# Nanobody variants against a DUF1858 domain-containing protein

The target is a DUF1858 domain-containing protein from Eubacteriales.

Target sequence: MKRIDFKRNLKDLVEEYPEIVGIMQRLGFTEIVKPGMLNTVGRVMTIPKGAMLRGFDIEKIKNEFIKNGFEIIE

Starting nanobody, numbered sequentially along the chain: QVQLVETGGGLVQAGGSLRLSCATSGFTFDYFLPGWYRQAPGKERELVASILSDGSTDYADSVKGRFTISRDNAKNTISLEMNSLKPDDTAVYYCNIIDLTTFKPVNWGQGTQVTVSS

Folding the sequences together gives this model.
Amino acid sequence: MKRIDFKRNLKDLVEEYPEIVGIMQRLGFTEIVKPGMLNTVGRVMTIPKGAMLRGFDIEKIKNEFIKNGFEIIE
Amino acid sequence: QVQLVETGGGLVQAGGSLRLSCATSGFTFDYFLPGWYRQAPGKERELVASILSDGSTDYADSVKGRFTISRDNAKNTISLEMNSLKPDDTAVYYCNIIDLTTFKPVNWGQGTQVTVSS
Repeated sequence: MKRIDFKRNLKDLVEEYPEIVGIMQRLGFTEIVKPGMLNTVGRVMTIPKGAMLRGFDIEKIKNEFIKNGFEIIE
Repeated sequence: QVQLVETGGGLVQAGGSLRLSCATSGFTFDYFLPGWYRQAPGKERELVASILSDGSTDYADSVKGRFTISRDNAKNTISLEMNSLKPDDTAVYYCNIIDLTTFKPVNWGQGTQVTVSS
């Protein structure tokens, strides 16, 4: 089971698990996963922070990662 | 309209310090990511430091421990305190602000030249 640490910044998570780009896109995080944004915004952004800023339901996001085989570390 | 004015650059000896300031207008901090960037001759512009609304900061590895980004929402300013300057820090420094809802930077300003002599 793949472990994803929601405390880590998004750039580091995408480097470890490139497949999460598709998951993030389906959840509505389409712009931040582009390389230019990952190398700037993605260095300070985490999934929970992005959810809060966008008004997304963090529990829905967690469930999507679980469905895709991740164990979430918080 | 967001406008950016960078000040505080100059010529300084290696080991010296400078404080850059960026006067901003026309934005609120909560949905933006302010940052400082630099561009040396013949190189691409690179992110030096950024600060998120919750106080989280990020620094390029090359400046970690030497530079500090800060913000003052009441004065609409973003600052970069630069200590222990090295010749490799020589560049034009720019502030910019990324809109976290559109992921677009604002228009780039003129920048401020920092020159560090050995």

All structures and binding effects described here are computed, and none has been measured.

## I98→V

The I98→V variant is predicted to bind more weakly than the starting design. In the binder's CDR3, I98 rests against M37 and V41, hydrophobic helix residues of the target. Valine is one carbon shorter and may leave a gap there, although the variant has no reliable pose to confirm this. The starting design remains the running best.

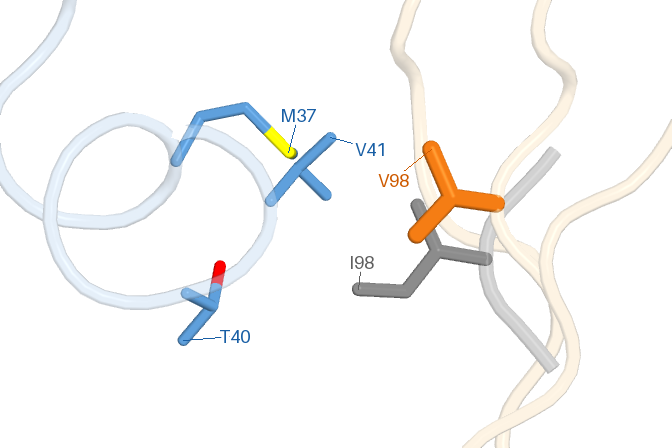
I98→V near target M37, T40 and V41, with the old side chain gray, the new one orange and target residues blue. Throughout, dashed lines are the polar contacts of just the one model drawn; the text goes by what most predictions agree on, which may be fewer bonds.

## L100→W

Replacing L100 in CDR3 with tryptophan has a negative predicted effect. The leucine lies against target V41, whereas the tryptophan variant cannot be placed with confidence. The large, rigid indole may not fit where leucine does, and L100 stays.

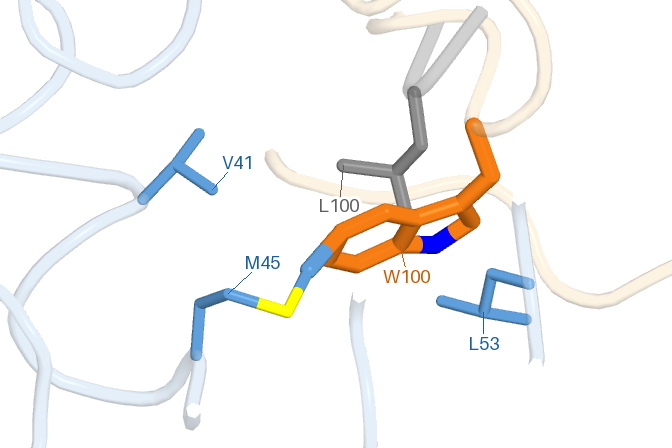
L100→W with target V41, M45 and L53.

## S56→L

With S56→L in CDR2, predicted binding is essentially unchanged. Serine donates or accepts hydrogen bonds through its hydroxyl and here forms one with target K49. Leucine cannot, and it only grazes target V44 and K49. That bond therefore seems dispensable, but the replacement offers no advantage and is not kept.

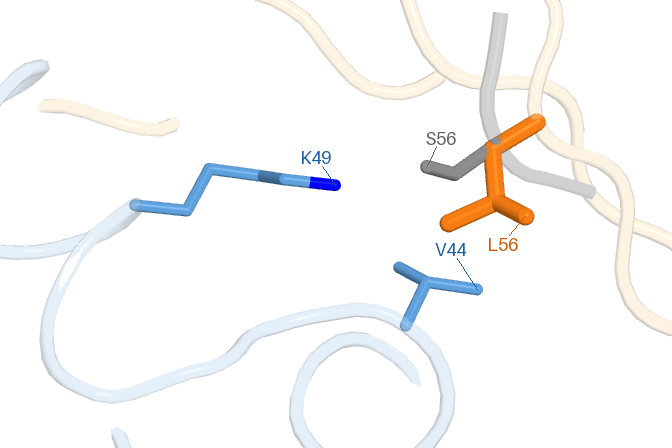
S56→L beside target V44 and K49.

## L52→F

The CDR2 replacement L52→F gives a predicted loss. Leucine packs against target K49, whose long side chain offers a nonpolar stretch below its charged tip. No dependable pose emerges with phenylalanine, perhaps because a flat ring is too bulky for this space. The running best retains L52.

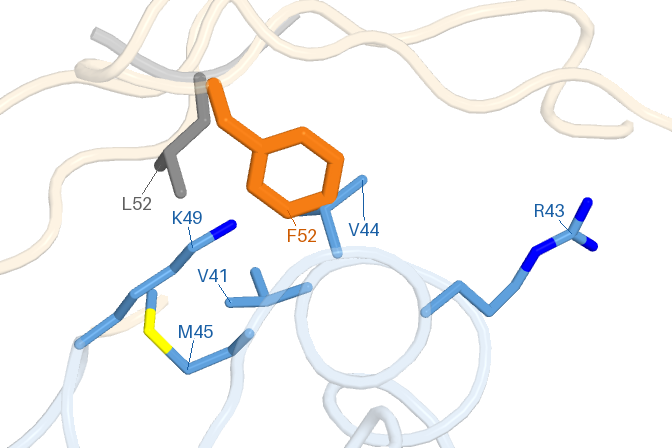
L52→F, laid onto the earlier design's pose, with target V41, R43, V44, M45 and K49.

## Y31→N

Y31→N, in CDR1, is predicted to bind about as well as the running best. The tyrosine leans on target L53, which the smaller, polar asparagine scarcely reaches. Giving up this packing at no evident cost suggests that it contributes little. Y31 is left in place.

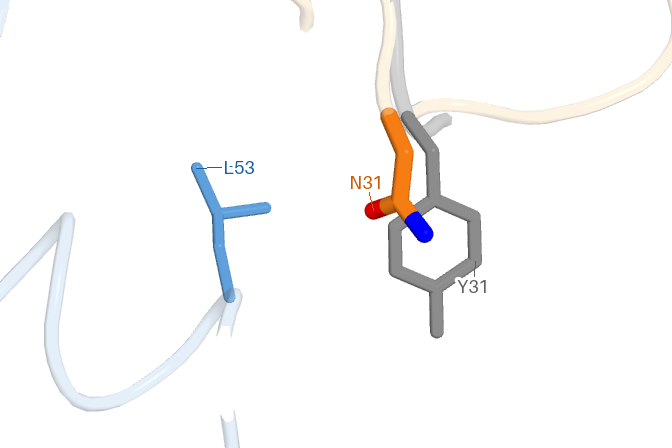
Y31→N next to target L53.

## S50→D

The variant carrying S50→D in CDR2 is predicted to bind worse and is dropped. Serine makes only slight contact with target V44, and the aspartate variant has no trustworthy pose. One plausible reason is that a carboxylate beside a hydrophobic residue loses contact with water without gaining a charged partner.

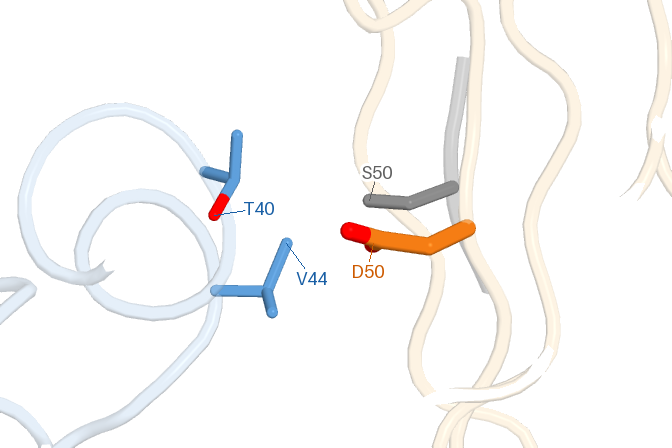
S50→D with target T40 and V44.

## P105→R

P105→R in CDR3 brings a large predicted gain. Proline has no lasting contact with the target, and arginine merely brushes target T40, so direct contacts do not explain the size of the effect. Removing proline's backbone constraint might let the loop settle differently. This variant becomes the running best.

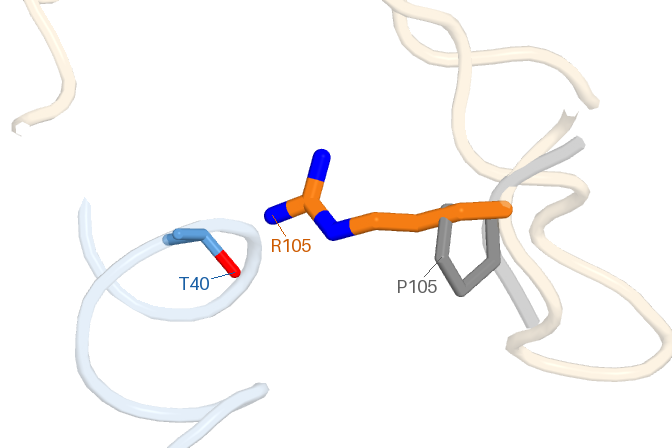
P105→R near target T40.

## L100→F

On the new running best, L100→F is predicted to bind much more weakly. The binder's leucine now packs against target M45 as well as V41, and with phenylalanine the pose becomes uncertain. Both aromatic replacements are hydrophobic, so their results suggest that size and shape matter here too. L100 is retained.

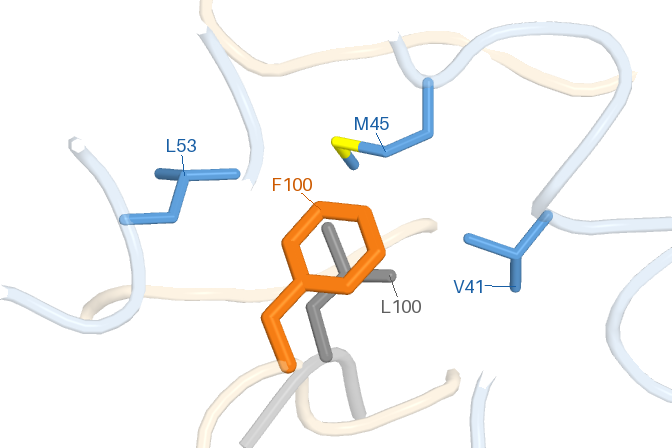
L100→F with target V41, M45 and L53.

## L52→F with R105 present

When L52→F is made alongside R105, the predicted effect is strongly negative. In this background the binder's L52 contacts target M45 and K49, and phenylalanine again yields no convincing pose. A loss in both backgrounds strengthens the inference that the ring fits poorly, and leucine stays.

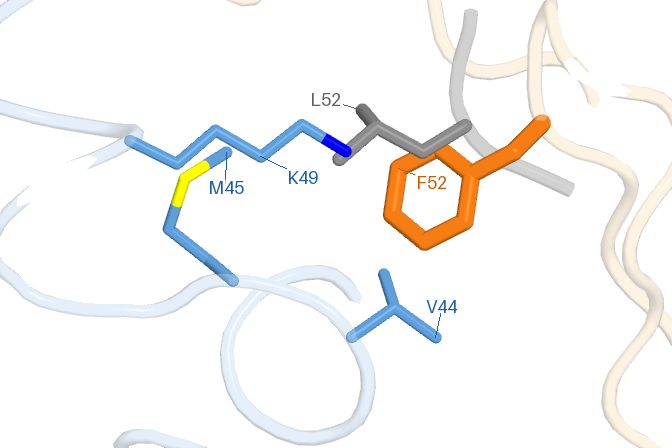
L52→F beside target V44, M45 and K49.

## D54→K

Predicted binding is far weaker with D54→K in CDR2. Aspartate forms a salt bridge with target K49, while lysine finds no steady partner. The binder's L52 also loses its packing against K49. Putting like charges together probably pushes that target side chain away, disturbing a neighboring contact as well. D54 is kept.

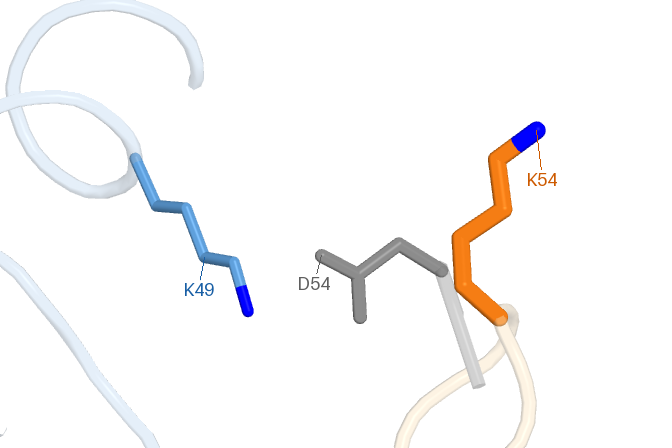
D54→K with target K49.

## S56→T/F103→M

The paired replacements S56→T/F103→M have a positive predicted effect. In CDR2, threonine preserves the hydrogen bond to target K49 and, with its extra methyl group, adds packing against V44. In CDR3, methionine covers the same target residues as phenylalanine: E31 and I32 in a loop, and M37 and V41 in a helix.

Either the added packing or methionine's flexibility could help, but neither replacement is tested alone, so the credit cannot be assigned. Both enter the running best.

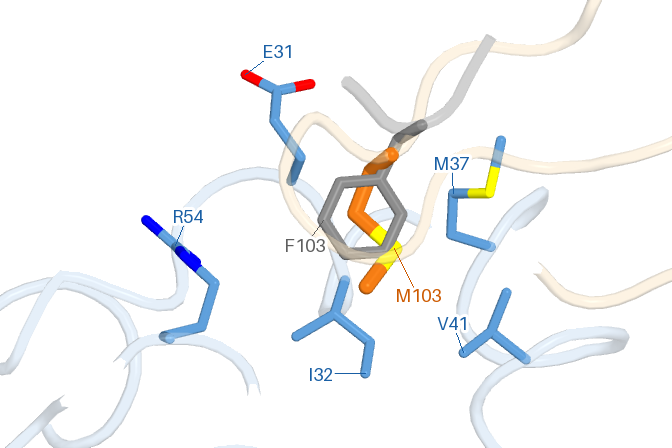
F103→M among target E31, I32, M37, V41 and R54.

## D58→K

A large predicted loss follows D58→K in CDR2. The aspartate packs against target R43 and forms a salt bridge with it. Lysine would set a positive charge against that arginine, a likely reason why the variant has no well-defined pose. The running best keeps D58.

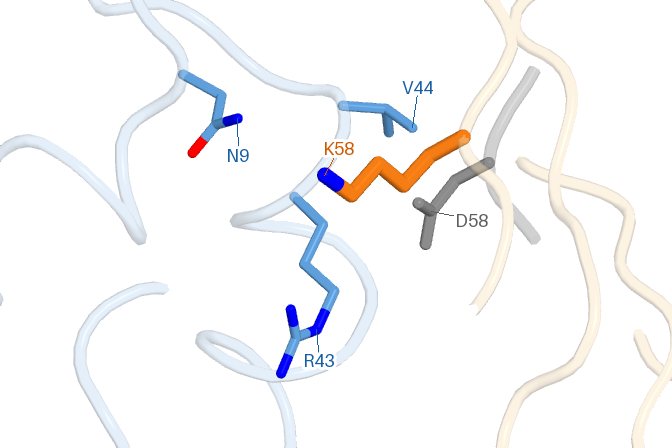
D58→K with target N9, R43 and V44.

## Y31→W/I98→L

Y31→W/I98→L is predicted to bind much worse. Tryptophan still packs on target L53, and leucine still meets target M37 and V41, so the contacts do not account for the loss. The larger ring or the shifted branch point could be responsible. The earlier valine result hints that binder position 98 is sensitive to shape, but this pair cannot separate the effects. Neither replacement is carried forward.

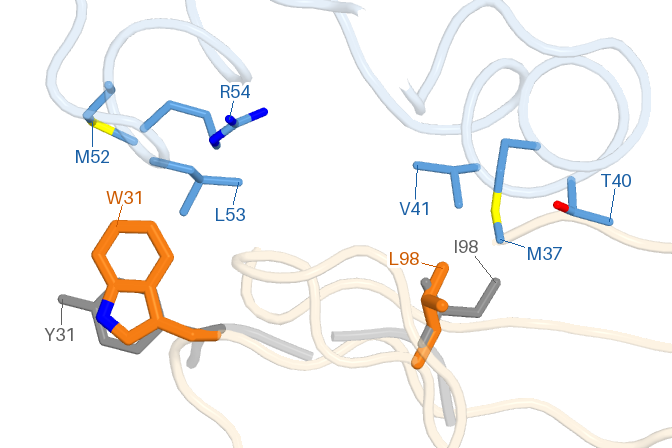
Y31→W/I98→L with target M37, T40, V41, M52, L53 and R54.

## T101→R

T101→R in CDR3 makes no appreciable difference to predicted binding. Threonine and arginine alike only skim target L53 and R54. A positive charge near R54 may be tolerated because a flexible side chain at the rim can turn toward water. T101 remains.

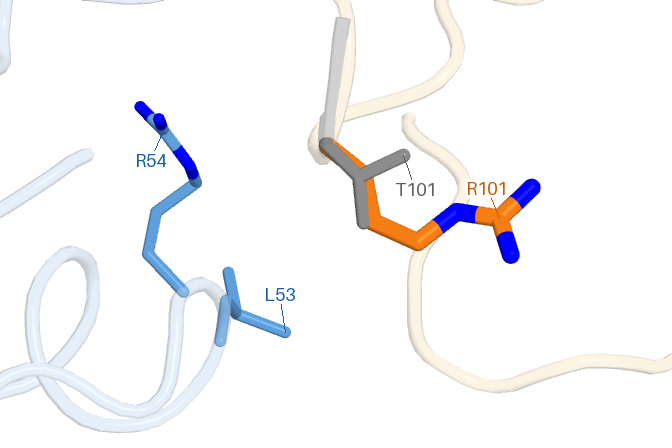
T101→R near target L53 and R54.

## F32→Y

The predicted effect of F32→Y in CDR1 is neutral. Neither ring makes sustained contact with the target, so the added hydroxyl apparently has nothing there to engage. The running best is unchanged.

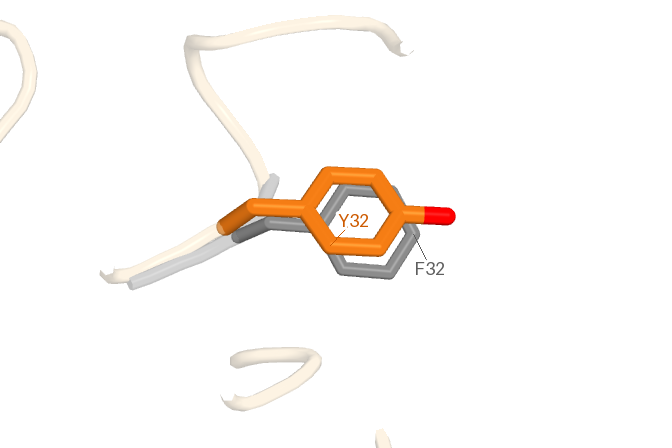
F32→Y, with no target residue close enough to be drawn.

## T102→V

After T102→V in CDR3, predicted binding stays about level. Threonine has a glancing contact with target E31, and the similarly sized valine has no steady contact at all. The hydroxyl seems to add little, and the replacement is not adopted.

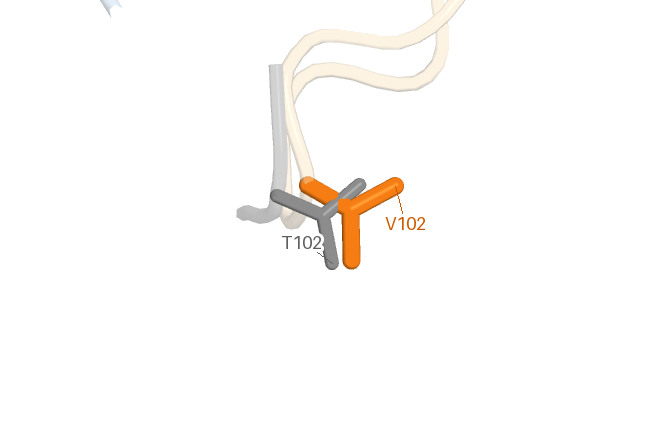
T102→V, with no target residue near enough to appear.

## L100→E

L100→E produces a large predicted loss. In the running best, this leucine sits against target V41, M45 and L53, all nonpolar. Glutamate gives no reliable pose, plausibly because burying a charge among them is costly. Together with the aromatic variants, this points to a need for a medium-sized aliphatic side chain, and L100 stays.

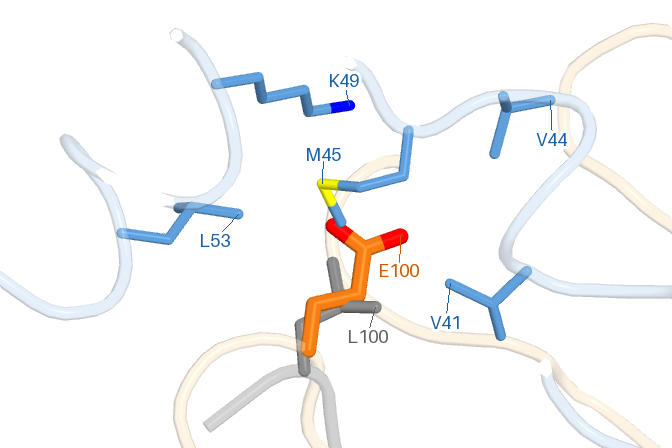
L100→E with target V41, V44, M45, K49 and L53.

## S53→D

The S53→D variant, changed in CDR2, is predicted to bind more tightly. Serine has no consistent target contact, whereas aspartate forms a salt bridge with target K49. This pairing is the likely source of the gain and agrees with the predicted cost of a lysine at neighboring binder position 54. The replacement joins the running best.

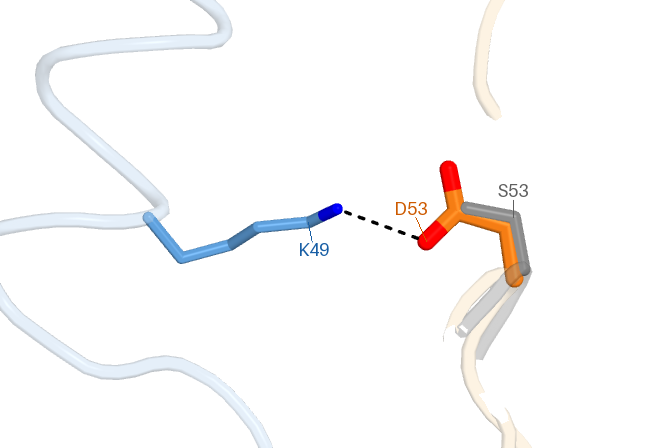
S53→D beside target K49.

## The overall best design

The best design carries S53→D/S56→T/F103→M/P105→R. It is predicted to bind far better than the starting nanobody, and its interface is modelled with confidence.

Final sequence: QVQLVETGGGLVQAGGSLRLSCATSGFTFDYFLPGWYRQAPGKERELVASILDDGTTDYADSVKGRFTISRDNAKNTISLEMNSLKPDDTAVYYCNIIDLTTMKRVNWGQGTQVTVSS

Some contacts shift along the way. In the final model, the binder's D53 takes over from D54 as the salt-bridge partner of target K49. Binder residues L52 and T56 both pack on target V44, and the hydrogen bond from T56 to K49 is no longer evident.

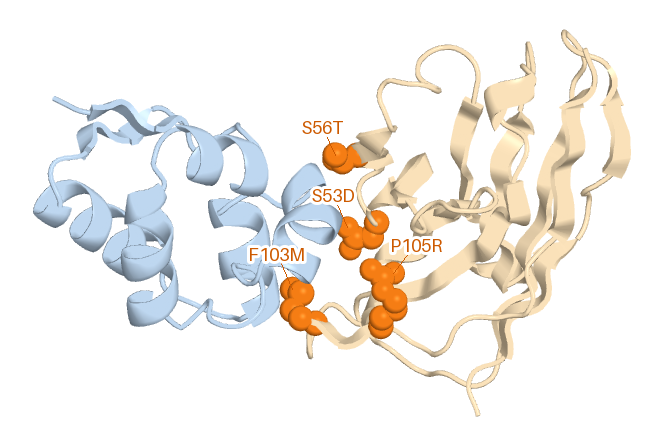
The whole final complex, with the target pale blue, the binder pale orange and side chains that differ from the start as orange spheres.

## What this target wants from a binder

The predictions favor closely fitted nonpolar side chains over the target's M37, V41, V44 and M45. The binder supplies isoleucine at 98 and leucine at 52 and 100, with M103 extending the packing to target E31 and I32. T56 and M103 are favored as a pair. Binder L33, against V41 and V44, and framework L47, against T40, also contribute contacts, though neither is varied.

Around this patch, the predictions favor acidic CDR2 residues facing the target's positive charges: D58 for R43, and D53 with D54 retained for K49. Arginine is strongly favored over proline at binder position 105, for reasons the contacts leave open. The single replacements at binder positions 31, 32, 101 and 102 make little predicted difference.

The changes to avoid in the binder, by these predictions, are aromatic rings at 52 or 100, acidic side chains at 50 or 100, lysine at 54 or 58, valine at 98, and the combination of W31 with L98.